Client: A lone arginine stands among the tyrosines and leucines of a largely helical site on my target, UPF0122 protein GX695_05845 from Acholeplasmatales.

The target sequence is: MNLLQKQQYYINLYDFYGDLLTEKQQIYFKDYYFDDLSLAEIAINHEVSRNAVYDSISKVYKLLENYEKKLGLLDKFQKREKLFAEYKNFNEDKINEIINKLQNIE

My starting nanobody is: QVQLVESGGGLVQSGDSLRLSCTASGRITDFDVVGWYRQAPGKRRELVADIYFDGKIYYADSVKGRFTISRDNTKDTVYLQMNSLKPEDTAVYYCNALNLIKGLNYWGKGTQVTVSS

This is the structural model for those sequences.
Amino acid sequence: MNLLQKQQYYINLYDFYGDLLTEKQQIYFKDYYFDDLSLAEIAINHEVSRNAVYDSISKVYKLLENYEKKLGLLDKFQKREKLFAEYKNFNEDKINEIINKLQNIE
Amino acid sequence: QVQLVESGGGLVQSGDSLRLSCTASGRITDFDVVGWYRQAPGKRRELVADIYFDGKIYYADSVKGRFTISRDNTKDTVYLQMNSLKPEDTAVYYCNALNLIKGLNYWGKGTQVTVSS
């Protein structure tokens, strides 16, 4: 898995587990990945060192991996979506209806 | 273990240009951020510019418009093109590379840039 794929993997984990992080961890992660800010810009905006921002984001990676190791929410989601895509190929109204209902639970 | 080697420093006159190179012993694409810092005598080390894996670039206000950072992944090298150099740009310039996932932070040994008036 290359670096770009790894970054996207952790963004996907954040979608499942982000609420378990501290408020500061959420802010720095969102600034970096969703608002596309540099580490320096985040540090300036929050009046902290660039190292503090770097350290926070690095710790978030470890936390997200641990949550996924224990709970597997992203893995389970990907398996369900693969199955849903397979059955949507039949283009049957009843199948598509139940898939849509299941996806809305999540 | 990754080593970063800076080159291209030297003594130049005000208004001149220099190009610094930072070559990694490993793949430069393994780093989320590669950047240039500088430290003048008696001052704190300061960020000059950095380039991110996705191509995002940041410049310090003091160099914006005069310096350009770029990356050549085939040579595992990051460059700092320094134009319109001023005596205030005199410093040791350091390369820094960060891997966020592994929590790794590598520094080069630095290259001296001296700009005479």

Consultant: That is target Arg50, which meets binder Asp50 and Tyr37. Numbering runs sequentially along each chain, without an antibody scheme. Every structure and binding effect here is computed, not measured. Each step alters the template, meaning the best design so far.

Client: What comes of Thr29→Ala in CDR1 with Leu100→Met in CDR3?

Consultant: A predicted gain, so both enter the template. Met100 keeps leucine's contacts with target Tyr32, Tyr54, Ser58 and Tyr61 and adds Leu39, while binder Phe53 gains target Tyr32. Position 29 remains peripheral. Methionine's longer, flexible chain may fit better, though neither change is tested alone.

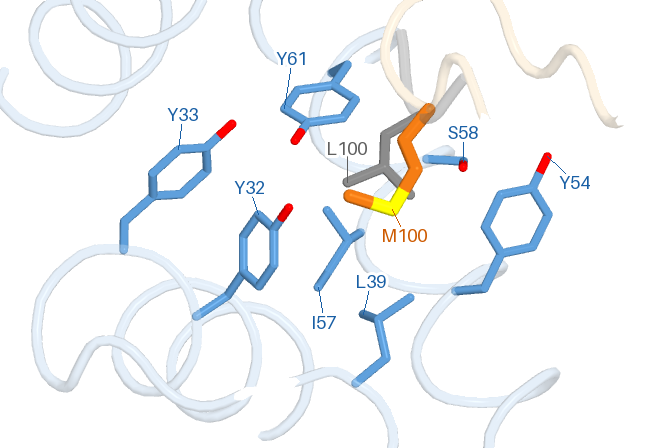
Leu100→Met near target Tyr32, Leu39 and Tyr54, with the old side chain gray, the new orange and target residues blue. Here and below, any dashes link polar atoms that lie close in one sampled model; some don't hold up in repeat predictions, and the text doesn't count them.

Client: And Phe31→Asn in CDR1 with Tyr52→Asn in CDR2?

Consultant: That ranks far worse. Tyr52 rests against target Tyr32, Ser38 and Leu39 and hydrogen-bonds to the Leu39 backbone, whereas asparagine only grazes that area. Position 31 hardly engages either way, so losing tyrosine is the likelier cause.

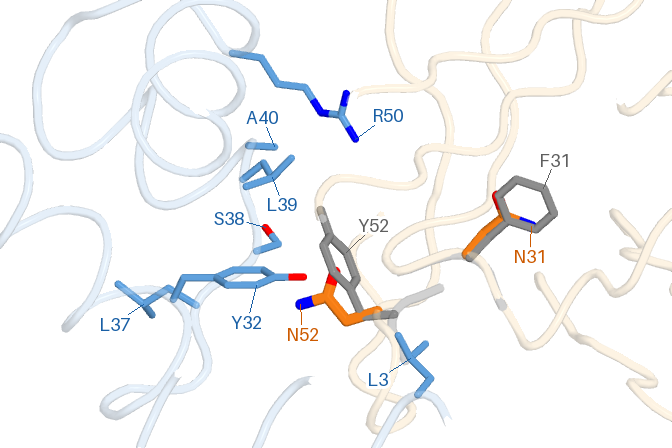
Tyr52→Asn and Phe31→Asn with target Leu3, Tyr32, Ser38 and Leu39.

Client: What about Asp30→Gly in CDR1 with Asp50→Ser in CDR2?

Consultant: The modelled interface deteriorates sharply. Asp30 has little contact to lose, but the salt bridge to target Arg50 disappears. The binder sits differently, with Ser50 hydrogen-bonding to target Glu92, which suggests the charge pair helps set its orientation.

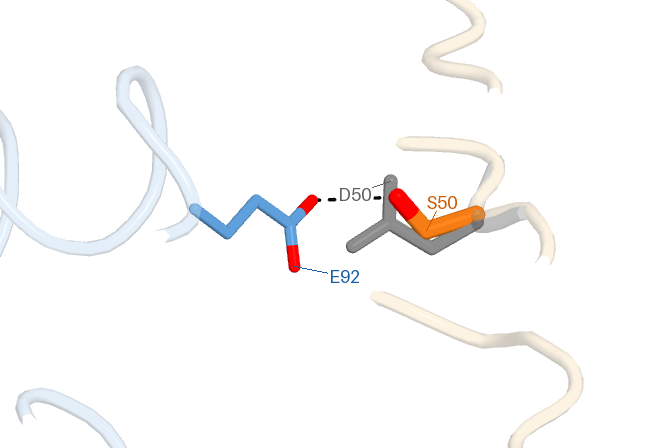
Asp50→Ser with target Glu92, the old binder overlaid on the new pose.

Client: How do Tyr52→Val and neighbouring Phe53→Met fare?

Consultant: They bring a large predicted loss. Both rings go, including Phe53's against target Leu3, Leu4, Gln7, Tyr32 and Tyr33. The replacements may cover that surface poorly, but the variant cannot be placed reliably.

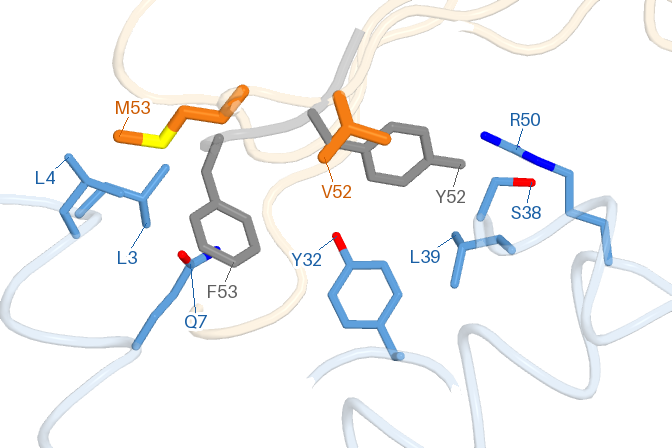
Tyr52→Val and Phe53→Met with target Leu4, Tyr32 and Leu39.

Client: And Phe53→Arg alone?

Consultant: It is predicted to bind far worse. No dependable arrangement emerges, but the largely nonpolar patch around Phe53 probably suits a ring better than a charged group that is costly to bury.

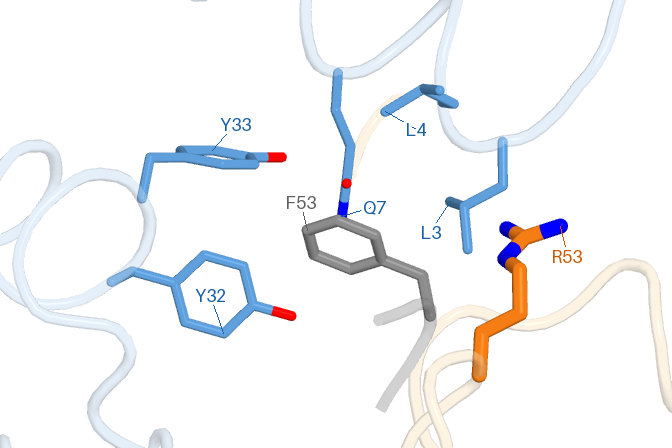
Phe53→Arg with target Leu3, Leu4, Gln7, Tyr32 and Tyr33.

Client: In CDR3, what follows from Ile101→Leu with Leu104→Met?

Consultant: The pair ranks worse. Ile101 lies against target Lys6, Tyr10 and Tyr61, while leucine keeps only the tyrosines. Binder Phe53 also loses target Tyr32. Position 104, previously marginal, gains a backbone hydrogen bond to target Tyr54, apparently without compensating.

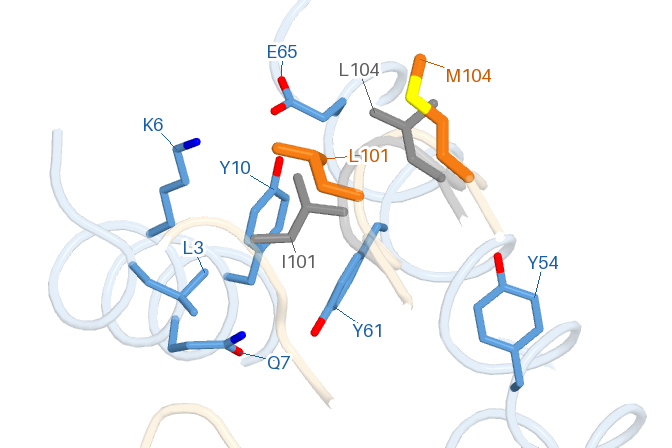
Ile101→Leu and Leu104→Met with target Lys6, Tyr10, Tyr54 and Tyr61.

Client: What does Ile101→Leu do by itself?

Consultant: It too gives a predicted loss. The same contacts with target Lys6 and Tyr32 go, as does binder Asp32's hydrogen bond to target Gln7. The two residues are isomers, so branching position seems to matter.

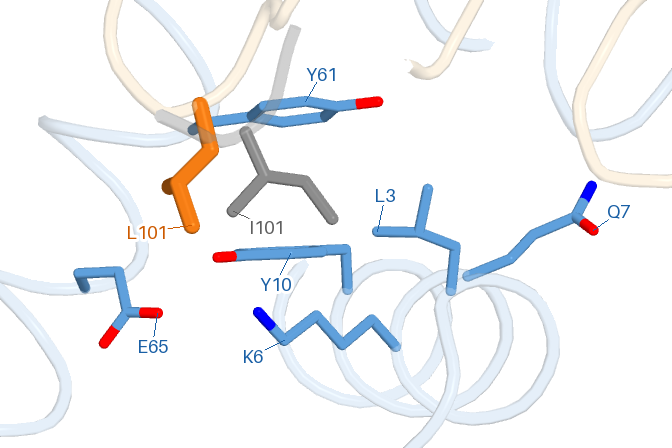
Ile101→Leu with target Lys6, Gln7, Tyr10 and Tyr61.

Client: How about Tyr58→Arg in CDR2 with Leu98→Tyr in CDR3?

Consultant: The modelled interface deteriorates badly, leaving no trustworthy placement. In the template, Tyr58 covers target Ser38, Ala40 and Glu41, and Leu98 meets target Tyr54. Either removing the first ring or crowding in the second could be responsible.

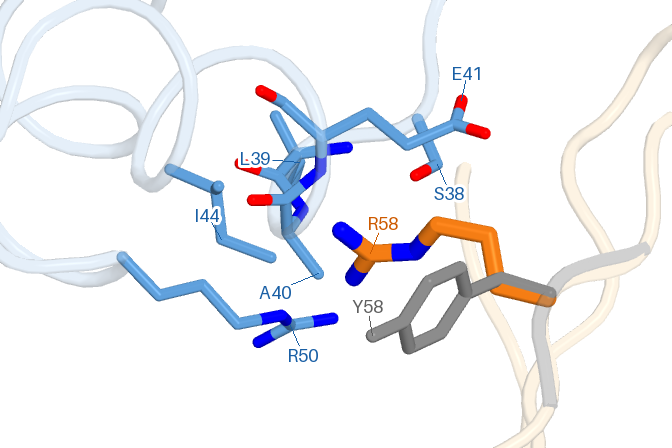
Tyr58→Arg overlaid on the earlier pose, near target Ser38, Ala40 and Glu41.

Client: And Asp50→His with Tyr52→Phe?

Consultant: This ranks far worse, and its binding geometry is uncertain. Histidine lacks the negative charge that pairs with target Arg50, and phenylalanine lacks the hydroxyl that probably bonds to the target's Leu39 backbone. Their effects cannot be separated.

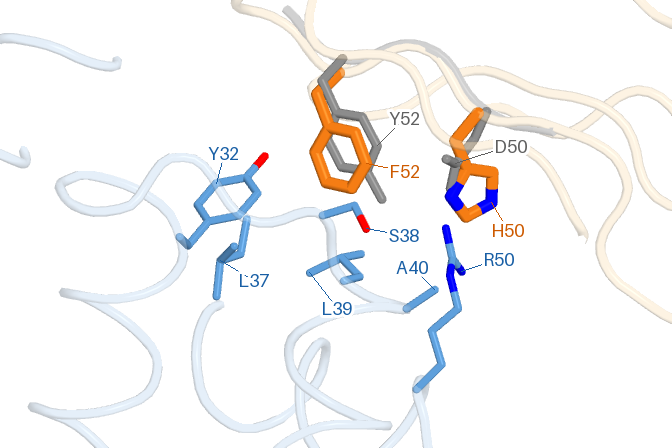
Asp50→His and Tyr52→Phe overlaid on the earlier pose, near target Leu39 and Arg50.

Client: What happens with Asn105→Asp in CDR3?

Consultant: It ranks better and joins the template. Asn105 only brushes target Tyr54, and aspartate has no lasting contact. Binder Lys56 switches its salt bridge from target Asp36 to Glu41 and leaves target Leu37 and Ser38. These contacts don't clearly explain the gain.

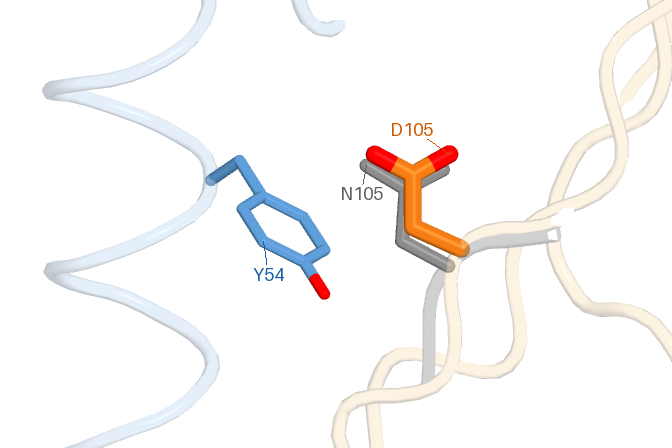
Asn105→Asp with target Tyr54.

Client: What of Tyr52→Trp with Phe53→Tyr?

Consultant: The predicted loss is large, with no credible pose to inspect. Tryptophan may be too bulky for Tyr52's place against target Tyr32, Ser38 and Leu39, but this step cannot apportion blame.

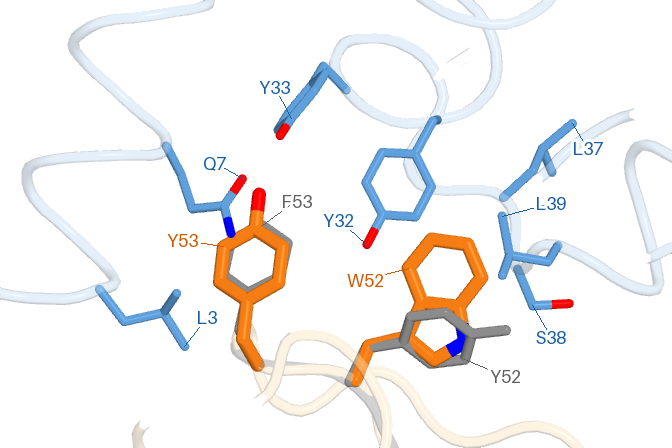
Tyr52→Trp and Phe53→Tyr overlaid on the earlier pose, near target Gln7, Tyr32 and Leu39.

Client: And Met100→Ala with Leu104→Phe?

Consultant: That design is predicted to bind far worse, and its placement is unresolved. Alanine is presumably too short to span target Tyr32, Leu39 and Tyr54 as methionine does. Leu104 only skims target Tyr54, although a ring there might also interfere.

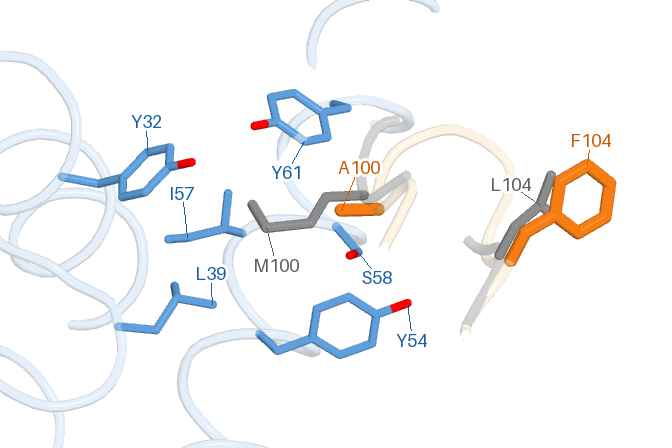
Met100→Ala and Leu104→Phe overlaid on the earlier pose, near target Tyr32, Leu39 and Tyr54.

Client: How about Phe53→Tyr with Lys56→Arg, both in CDR2?

Consultant: The modelled interface improves, and the template takes both. Tyr53 retains target Leu4, Gln7 and Tyr32 but gives up Leu3 and Tyr33. Where lysine pairs with target Glu41, Arg56 forms a salt bridge with target Asp36, leans on Tyr32, and hydrogen-bonds to the target backbone at Tyr32 and Leu37. Arginine's flat, donor-rich tip plausibly helps, though its contribution isn't isolated.

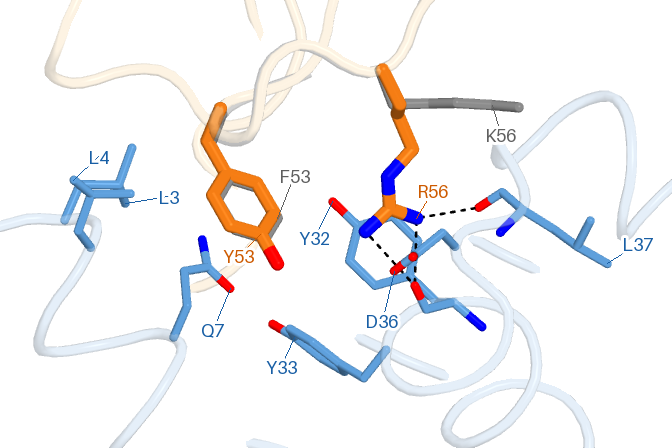
Phe53→Tyr and Lys56→Arg with target Gln7, Tyr32, Asp36 and Leu37.

Client: What do Asp30→Asn and Tyr58→Asp give?

Consultant: A large predicted loss. Position 30 stays marginal. Asp58 hydrogen-bonds to target Ser38 but loses the ring's packing against Ala40 and Glu41, and its negative charge near that glutamate is probably repulsive. Binder Arg56 also loses its salt bridge.

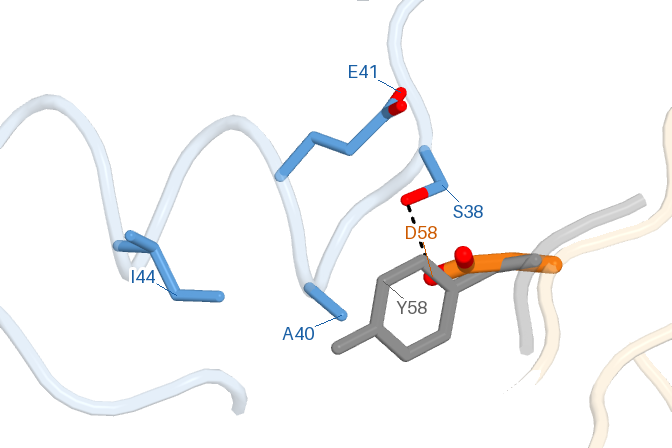
Tyr58→Asp with target Ser38, Ala40 and Glu41.

Client: And Tyr52→Ala alone?

Consultant: It ranks far worse. Alanine scarcely reaches target Tyr32, and tyrosine's packing and hydrogen bond vanish. Binder Asp50 also loses its bridge to target Arg50, while extra packing by binder Tyr37 and Tyr53 fails to compensate. Tyr52 thus matters in itself, perhaps partly by steadying that charge pair.

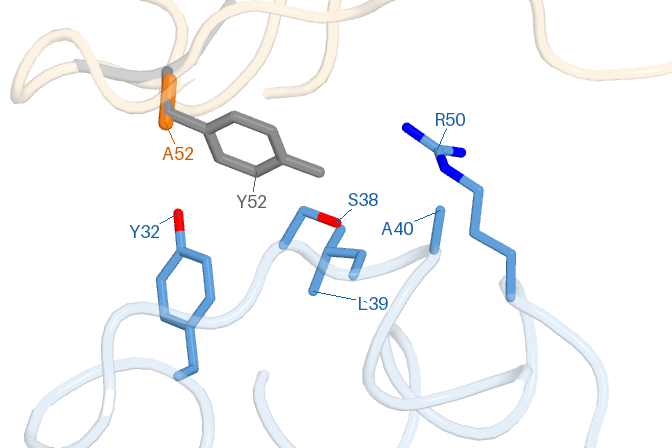
Tyr52→Ala with target Tyr32, Ser38, Leu39 and Arg50.

Client: What about Tyr52→Asn with Gly103→Leu in CDR3?

Consultant: The modelled interface deteriorates severely, and no convincing pose remains. Gly103 lies at the fringe by target Tyr54, where leucine's effect is unknown. Given the alanine result, losing Tyr52's ring contacts could be enough.

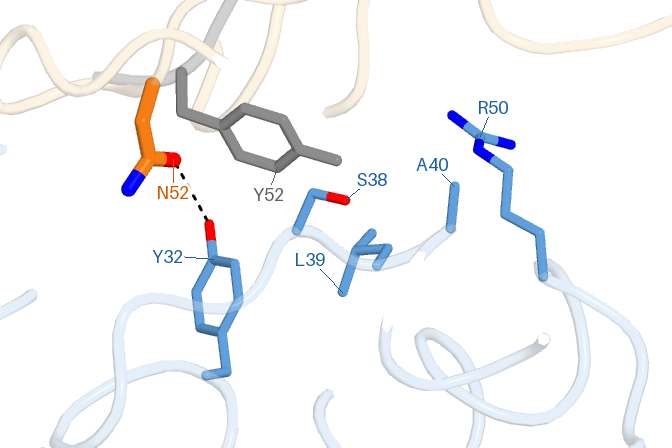
Tyr52→Asn with target Tyr32, Ser38 and Leu39.

Client: And Tyr53→Phe with Ile101→Val?

Consultant: The pair is predicted to bind far worse. Phe53 keeps tyrosine's partners and regains target Leu3, but the shorter Val101 misses target Lys6. Binder Asp32 loses its bond to target Gln7, and binder Arg56 its salt bridge. The resemblance to Ile101→Leu points toward valine, without clearing phenylalanine.

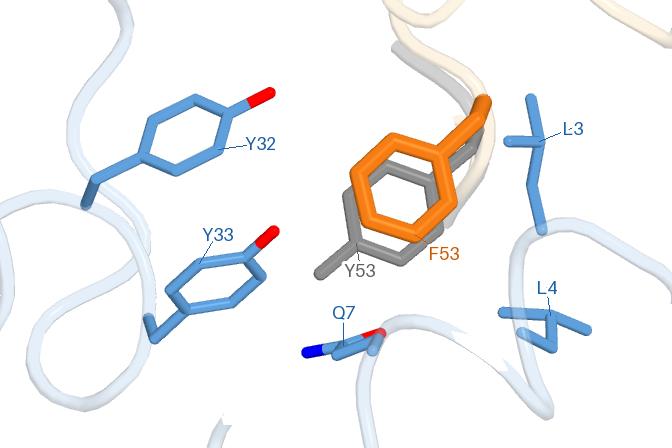
Tyr53→Phe with target Leu3, Leu4, Gln7 and Tyr32.

Client: Which design comes out best?

Consultant: The one carrying Thr29→Ala, Phe53→Tyr, Lys56→Arg, Leu100→Met and Asn105→Asp. It ranks far better than the start, and its interface is predicted with confidence.

Its sequence is: QVQLVESGGGLVQSGDSLRLSCTASGRIADFDVVGWYRQAPGKRRELVADIYYDGRIYYADSVKGRFTISRDNTKDTVYLQMNSLKPEDTAVYYCNALNMIKGLDYWGKGTQVTVSS

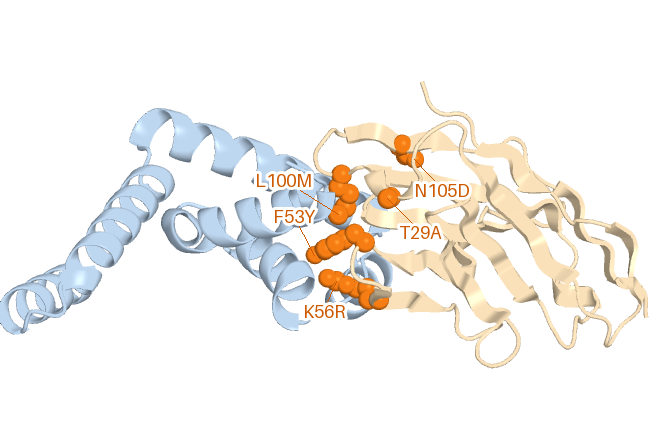
The final complex, with the target pale blue, the binder pale orange and side chains that differ from the start as orange spheres.

Client: So what does this target want from a binder?

Consultant: The predictions favor an aromatic CDR2 flanked by complementary charges. Binder Tyr52 supplies a ring and a hydrogen bond at target Leu39, position 53 needs phenylalanine or tyrosine against target Leu4, Gln7 and Tyr32, and binder Tyr58 covers target Ala40 and Glu41. Binder Asp50 answers target Arg50, while binder Arg56 engages target Asp36 and nearby backbone.

In CDR3 they favor shaped hydrophobic side chains: Leu98 against target Tyr54, a long Met100 reaching target Leu39, and Ile101 against target Lys6, Tyr10 and Tyr61. Single changes support positions 52, 53 and 101, while the other interface preferences rest on paired changes.

They argue against shrinking Tyr52, putting arginine at 53 or swapping Ile101 for a similar residue. More tentatively, avoid removing the acid at 50, shortening 100 to alanine, or placing a negative charge beside target Glu41.